Interviewer: A histidine on one strand of the target, acylphosphatase, has two side chains of our nanobody resting against it. These are the sequences.

Target: MKRVRLLISGKVQGVWYRQSTLNKAREVGVTGTVKNLDDGRVEAEIQGSEAQVQSMINWCHTGPEHARVDHIDVEDLHLAHNETSFLIMR

Starting binder: QVQLVESGGGSVQAGGSLRLSCAASGSISSFYIVGWFRQAPGKEREGVAALTTRRGRTYYADSVKGRFTVSLDNAKNTVYLQMNSLKPEDTALYYCAAAGNALYNPLEPKYYQYWGQGTQVTVSA

With residues numbered sequentially along each chain, how do the two meet?

Designer: Every structure and binding change here is a computed prediction, unconfirmed by measurement. That histidine is the target's His71, met by the binder's Tyr32 in CDR1 and Arg54 in CDR2. CDR3 lies along a target helix bearing Glu50, Gln54, Asn58 and His61. Each step is compared with the template, the best design so far.

Interviewer: Rank Arg55 to Thr plus Asn101 to Pro against the template. Which binds more strongly?

Designer: The template is predicted to win by far. The binder's Arg55 forms a salt bridge with the target's Asp73, while Asn101 hydrogen-bonds to Asn58 and leans on His61. The variant has no reliable placement. Threonine lacks the charge and proline constrains the loop, but their effects cannot be separated.

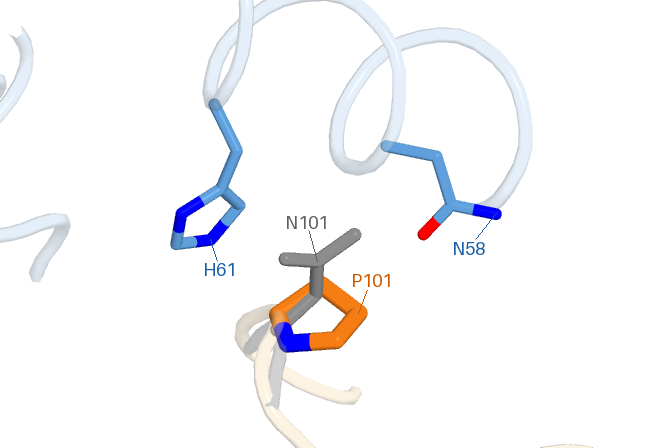
Asn101 to Pro beside Asn58 and His61, with the old side chain gray, the new one orange and target residues blue. In every panel, a dashed line is a polar contact in that particular model; only those that persist from model to model count as bonds in the text.

Interviewer: How does Ala102 to His change binding?

Designer: It sharply erodes predicted binding. This CDR3 alanine hydrogen-bonds through its backbone to the target's Gln54 and His61. With histidine, the pose becomes uncertain. A backbone that close probably leaves little room for a ring.

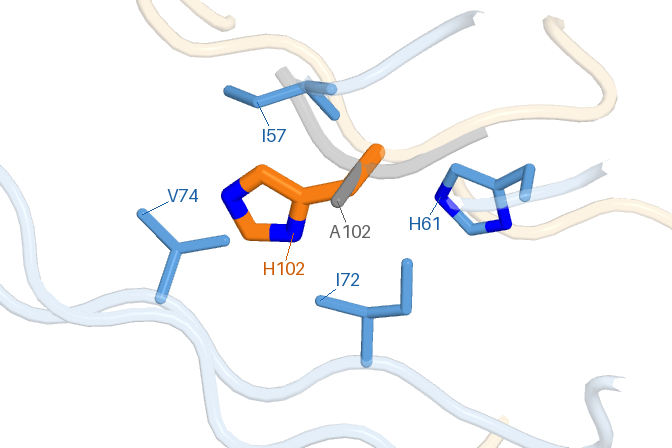
Ala102 to His among the target's Ile57, His61, Ile72 and Val74.

Interviewer: Does the Arg55 to Glu variant bind more tightly?

Designer: No, about as tightly, by prediction. The salt bridge gives way to a like charge near the target's Asp73, and the binder's Tyr32 loses its hydrogen bond to the Ile72 backbone. However, Glu55 hydrogen-bonds to His71 and the binder's Arg57 takes over Asp73, which may compensate. The template stays.

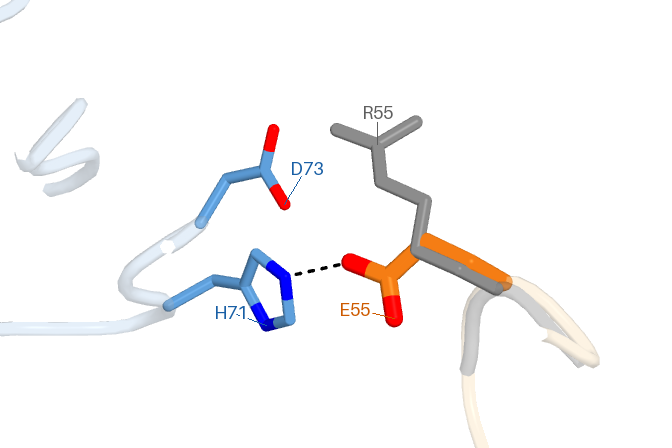
Arg55 to Glu near the target's His71 and Asp73.

Interviewer: Is the binder worse after Leu103 to Tyr and Tyr104 to Lys?

Designer: Yes, it is predicted to bind much worse. In CDR3, Leu103 only grazes the target's Gln54, but Tyr104 lies against Lys2, Val4, Glu50 and Val53, its backbone bonded to Gln54. No dependable pose remains. Lysine may be a poor substitute for that broad ring, though the added bulk at 103 could also matter.

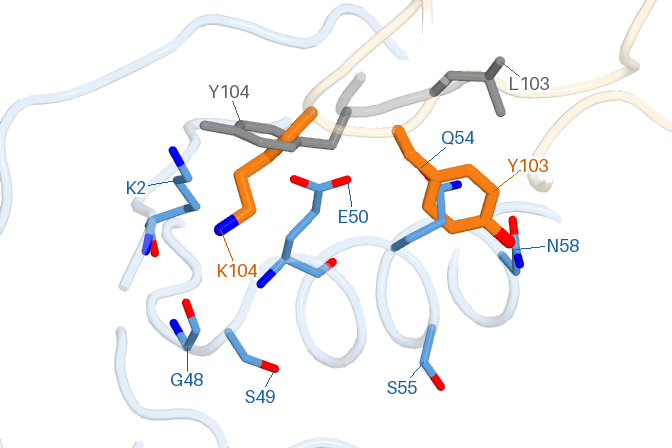
Leu103 to Tyr and Tyr104 to Lys, overlaid on the template's pose near the target's Lys2, Glu50, Gln54 and Asn58.

Interviewer: If the binder carried Tyr32 to Leu, would binding get stronger?

Designer: No, it is expected to weaken greatly. Tyr32 rests on the target's His71 and hydrogen-bonds to the backbone of Ile72, and the leucine variant cannot be placed with confidence. Leucine offers neither a flat ring nor a polar group, so hydrophobicity alone seems insufficient.

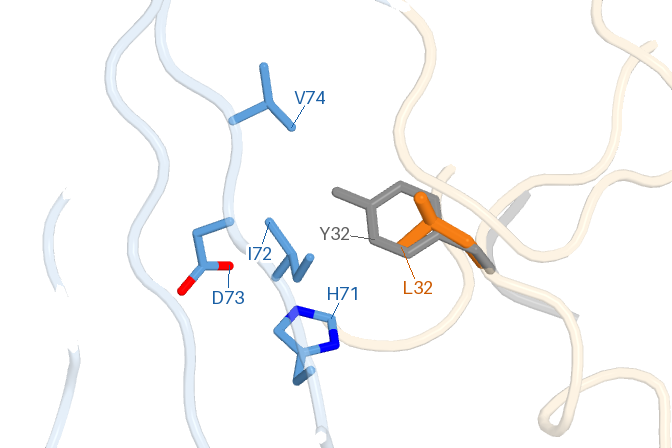
Tyr32 to Leu, overlaid on the template's pose beside the target's His71, Ile72, Asp73 and Val74.

Interviewer: Which ranks higher, the template or Arg54 to Tyr with Arg55 to Leu?

Designer: The template is predicted to bind more strongly. Tyr54 keeps the contact with the target's His71, but Leu55 merely brushes His71 and Asp73. The binder's Arg57 picks up the salt bridge, so the contacts don't fully explain the decline. Removing two positive charges from CDR2 may contribute.

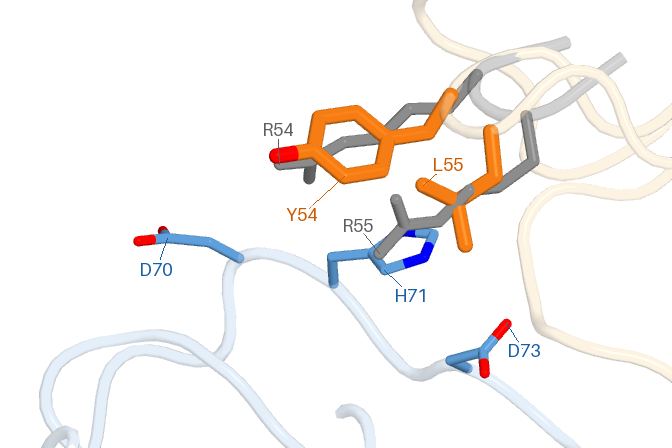
Arg54 to Tyr and Arg55 to Leu near the target's Asp70, His71 and Asp73.

Interviewer: What do Leu103 to Tyr and Tyr104 to Arg do to binding?

Designer: They erode it severely in the prediction, leaving no trustworthy pose. Arginine, like lysine, puts a positive charge where the ring covers two target valines and Lys2. Both variants also carry Tyr103, so I cannot blame position 104 alone.

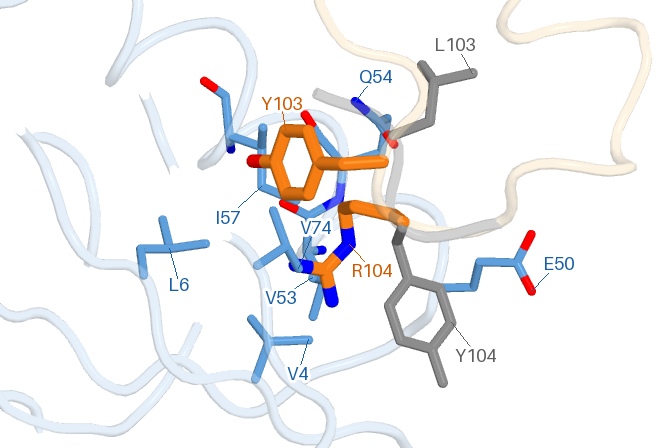
Leu103 to Tyr and Tyr104 to Arg, overlaid on the template's pose near the target's Val4, Glu50, Val53 and Gln54.

Interviewer: Does Arg55 to Tyr with Gly100 to Ser bind more tightly?

Designer: No, predicted binding is about level, and neither edit is kept. Tyr55 trades the salt bridge for slight contact with the target's His71 and Asp73. Ser100, in CDR3, skims His61 as glycine does, and the binder's Tyr32 loses its bond to Ile72. The salt bridge thus looks dispensable.

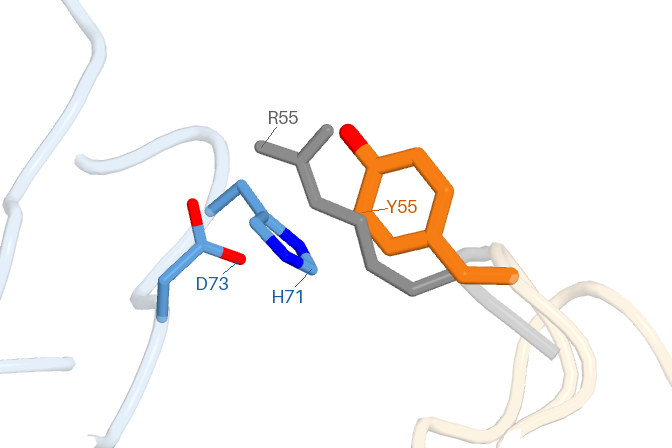
Arg55 to Tyr beside the target's His71 and Asp73.

Interviewer: Is it a worse binder after Tyr32 to Thr and Tyr111 to Gln?

Designer: Yes, far worse as modelled, with no settled pose. Besides the ring on the target's His71, this removes the CDR3 ring that lies on Glu50 and Gln54 and hydrogen-bonds to Glu50. Given the leucine result, position 32 could account for the loss, leaving Gln111's share unknown.

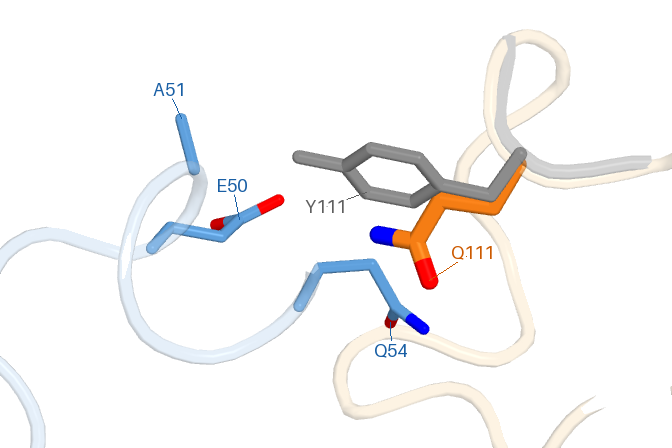
Tyr111 to Gln, overlaid on the template's pose near the target's Glu50, Ala51 and Gln54.

Interviewer: With Asn101 to Arg and Leu103 to Ala, would binding strengthen?

Designer: No, it is predicted to weaken drastically. Asn101's contacts with the target's Asn58 and His61, and Leu103's light touch on Gln54, give way to an uncertain pose. Arginine may crowd the helix, or alanine may support the loop less well.

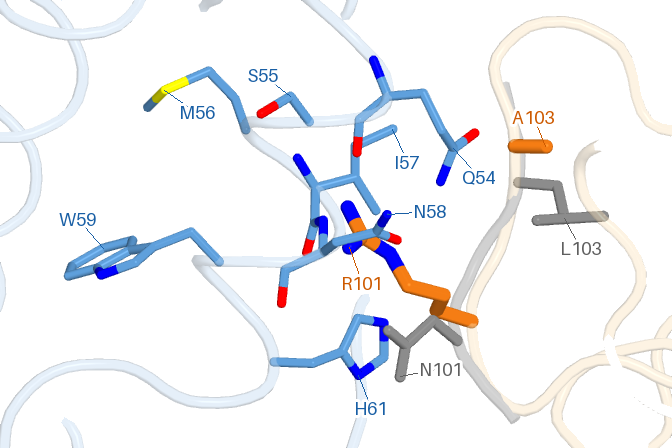
Asn101 to Arg and Leu103 to Ala, overlaid on the template's pose near the target's Gln54, Asn58 and His61.

Interviewer: How does Asn101 to Gly with Pro106 to Arg rank against the template?

Designer: The variant appears far stronger in the prediction and becomes the template. Gly101 gives up the bond to the target's Asn58 and only brushes His61. Pro106, in CDR3, has no steady contact, whereas Arg106 hydrogen-bonds to the target's Val74 backbone and forms a salt bridge with Asp76.

The binder's Glu108 also no longer sits near the like-charged Glu50, though Tyr111 stops packing against that residue. Arginine's new links are a plausible cause, but glycine may help the loop settle.

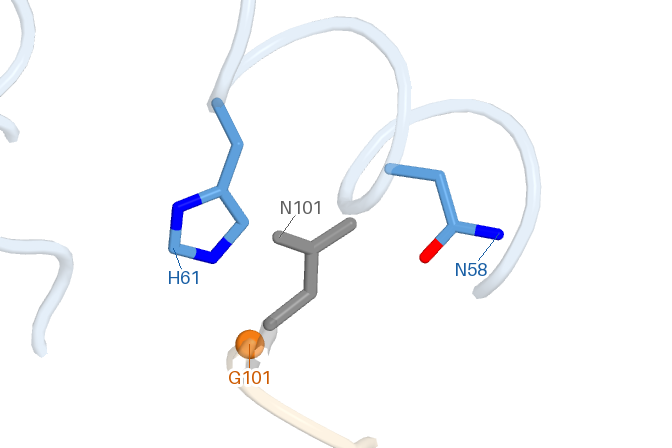
Asn101 to Gly beside the target's Asn58 and His61.

Interviewer: What is the effect of Arg54 to Lys?

Designer: It boosts predicted binding and joins the template. Both side chains are positive and both rest on the target's His71, so the contacts don't explain the gain. Perhaps the slimmer tip fits more easily.

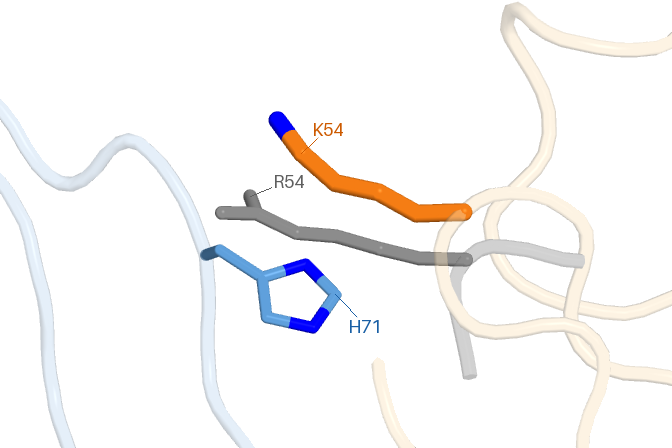
Arg54 to Lys against the target's His71.

Interviewer: Does the Arg106 to Phe variant bind more tightly?

Designer: No, much less tightly, by prediction, and its placement is unreliable. A phenyl ring can neither donate a hydrogen bond to the target's Val74 backbone nor pair with Asp76. This lone edit suggests that the arginine matters in the current template.

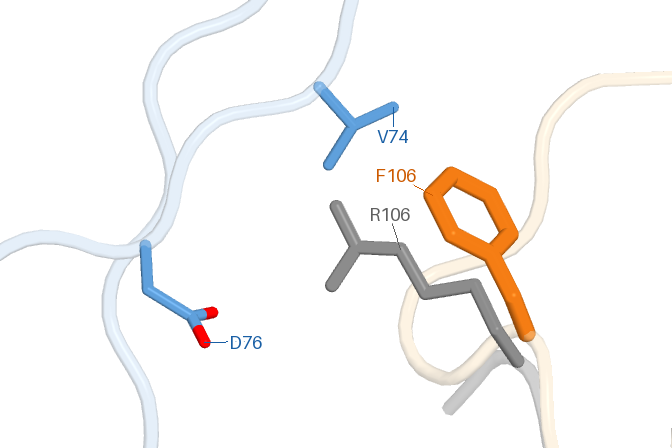
Arg106 to Phe near the target's Val74 and Asp76.

Interviewer: Is the binder worse after Gly101 to Met and Arg106 to Glu?

Designer: Yes, it is predicted to be far worse, without a credible pose. Glutamate would put a negative charge where arginine pairs with the target's Asp76, and methionine adds bulk where glycine just reaches His61. Either could hurt.

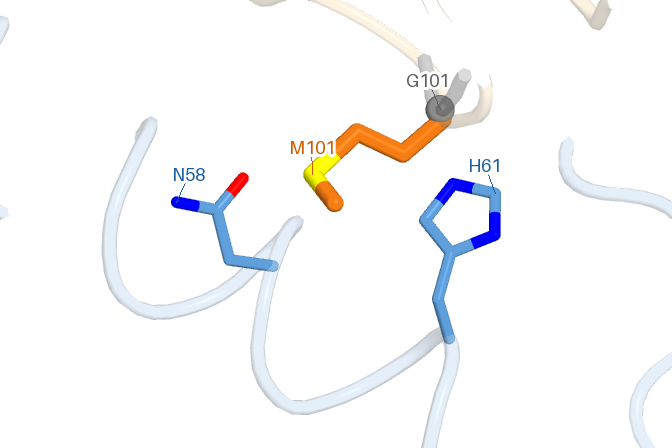
Gly101 to Met beside the target's Asn58 and His61.

Interviewer: Would Gly101 to Tyr with Leu103 to Gln strengthen binding?

Designer: No, it is expected to weaken substantially. Yet Tyr101 gains packing against the target's Asn58 and His61, and Gln103 grazes Gln54, Ile57 and Val74 just as leucine now does. The contacts don't account for the drop. The loop may need glycine's flexibility or leucine's hydrophobicity.

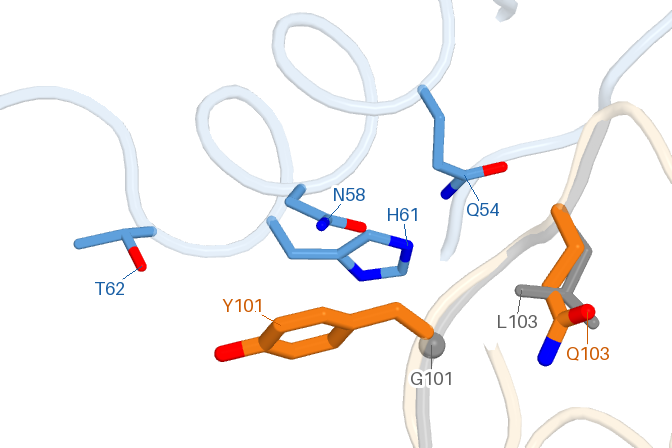
Gly101 to Tyr and Leu103 to Gln near the target's Gln54, Asn58, His61 and Thr62.

Interviewer: Which binds more strongly, the template or Tyr104 to Phe with Arg106 to Phe?

Designer: The template, by a wide predicted margin, and the variant's pose is undetermined. Phe104 retains a ring for the target's valine patch, while Phe106 removes the groups that bond to Val74 and Asp76. Since Phe106 alone causes a large loss, we learn little about Tyr104's hydroxyl.

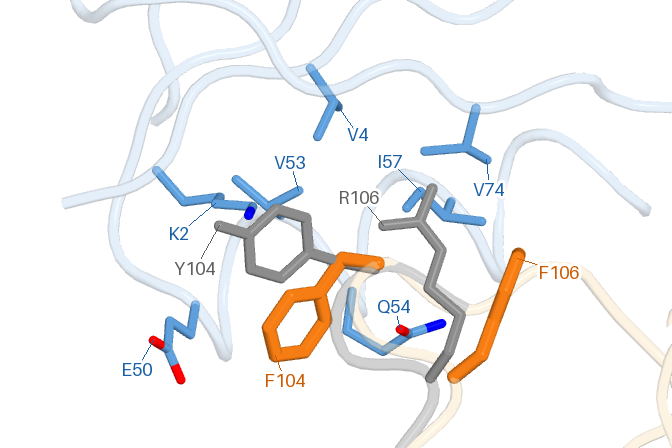
Tyr104 to Phe and Arg106 to Phe, overlaid on the template's pose near the target's Lys2, Val4, Glu50, Val53 and Val74.

Interviewer: How do Tyr32 to Trp and Arg57 to Lys change binding?

Designer: They boost predicted binding, and both are kept. Trp32 preserves the hydrogen bond to the target's Ile72 backbone and packs against Val74 instead of His71. In CDR2, Arg57's faint contact with Val74 disappears with lysine. A larger ring that still donates a hydrogen bond plausibly suits this strand, but neither edit is isolated.

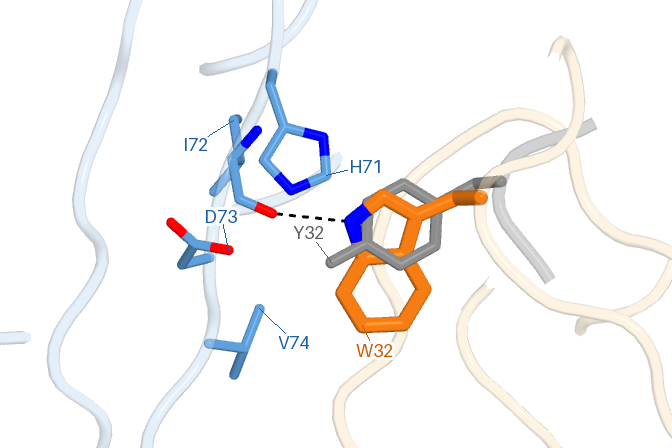
Tyr32 to Trp beside the target's His71, Ile72, Asp73 and Val74.

Interviewer: Which design is best overall?

Designer: That one, predicted to bind far better than the start, with a confidently modelled interface. It carries Tyr32 to Trp, Arg54 to Lys, Arg57 to Lys, Asn101 to Gly and Pro106 to Arg.

Final binder: QVQLVESGGGSVQAGGSLRLSCAASGSISSFWIVGWFRQAPGKEREGVAALTTKRGKTYYADSVKGRFTVSLDNAKNTVYLQMNSLKPEDTALYYCAAAGGALYNRLEPKYYQYWGQGTQVTVSA

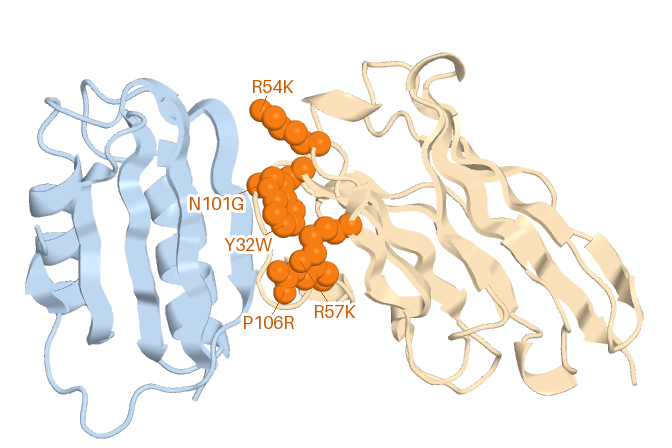
The final complex, with the target pale blue, the binder pale orange and side chains that differ from the start as orange spheres.

Interviewer: So what does this target want from a binder?

Designer: Along the target's strand, the predictions favor an aromatic hydrogen-bond donor at binder position 32 for Ile72 and Val74, lysine at 54 against His71, and arginine at 106 for Val74 and Asp76. Arg55 pairs with Asp73, but that position is more tolerant.

Along the helix, they favor glycine at 101 alongside Arg106, and a small alanine at 102, its backbone bonded to Gln54 and His61. The best design also keeps Tyr104 over the target's Lys2, Val4, Glu50 and Val53, with the binder's Asn105 and Tyr111 hydrogen-bonding to Glu50.

They disfavor leucine at 32, histidine at 102 and phenylalanine at 106. On the weaker evidence of paired edits, they also argue against bulk at 101, a positive charge at 104 and a negative charge at 106.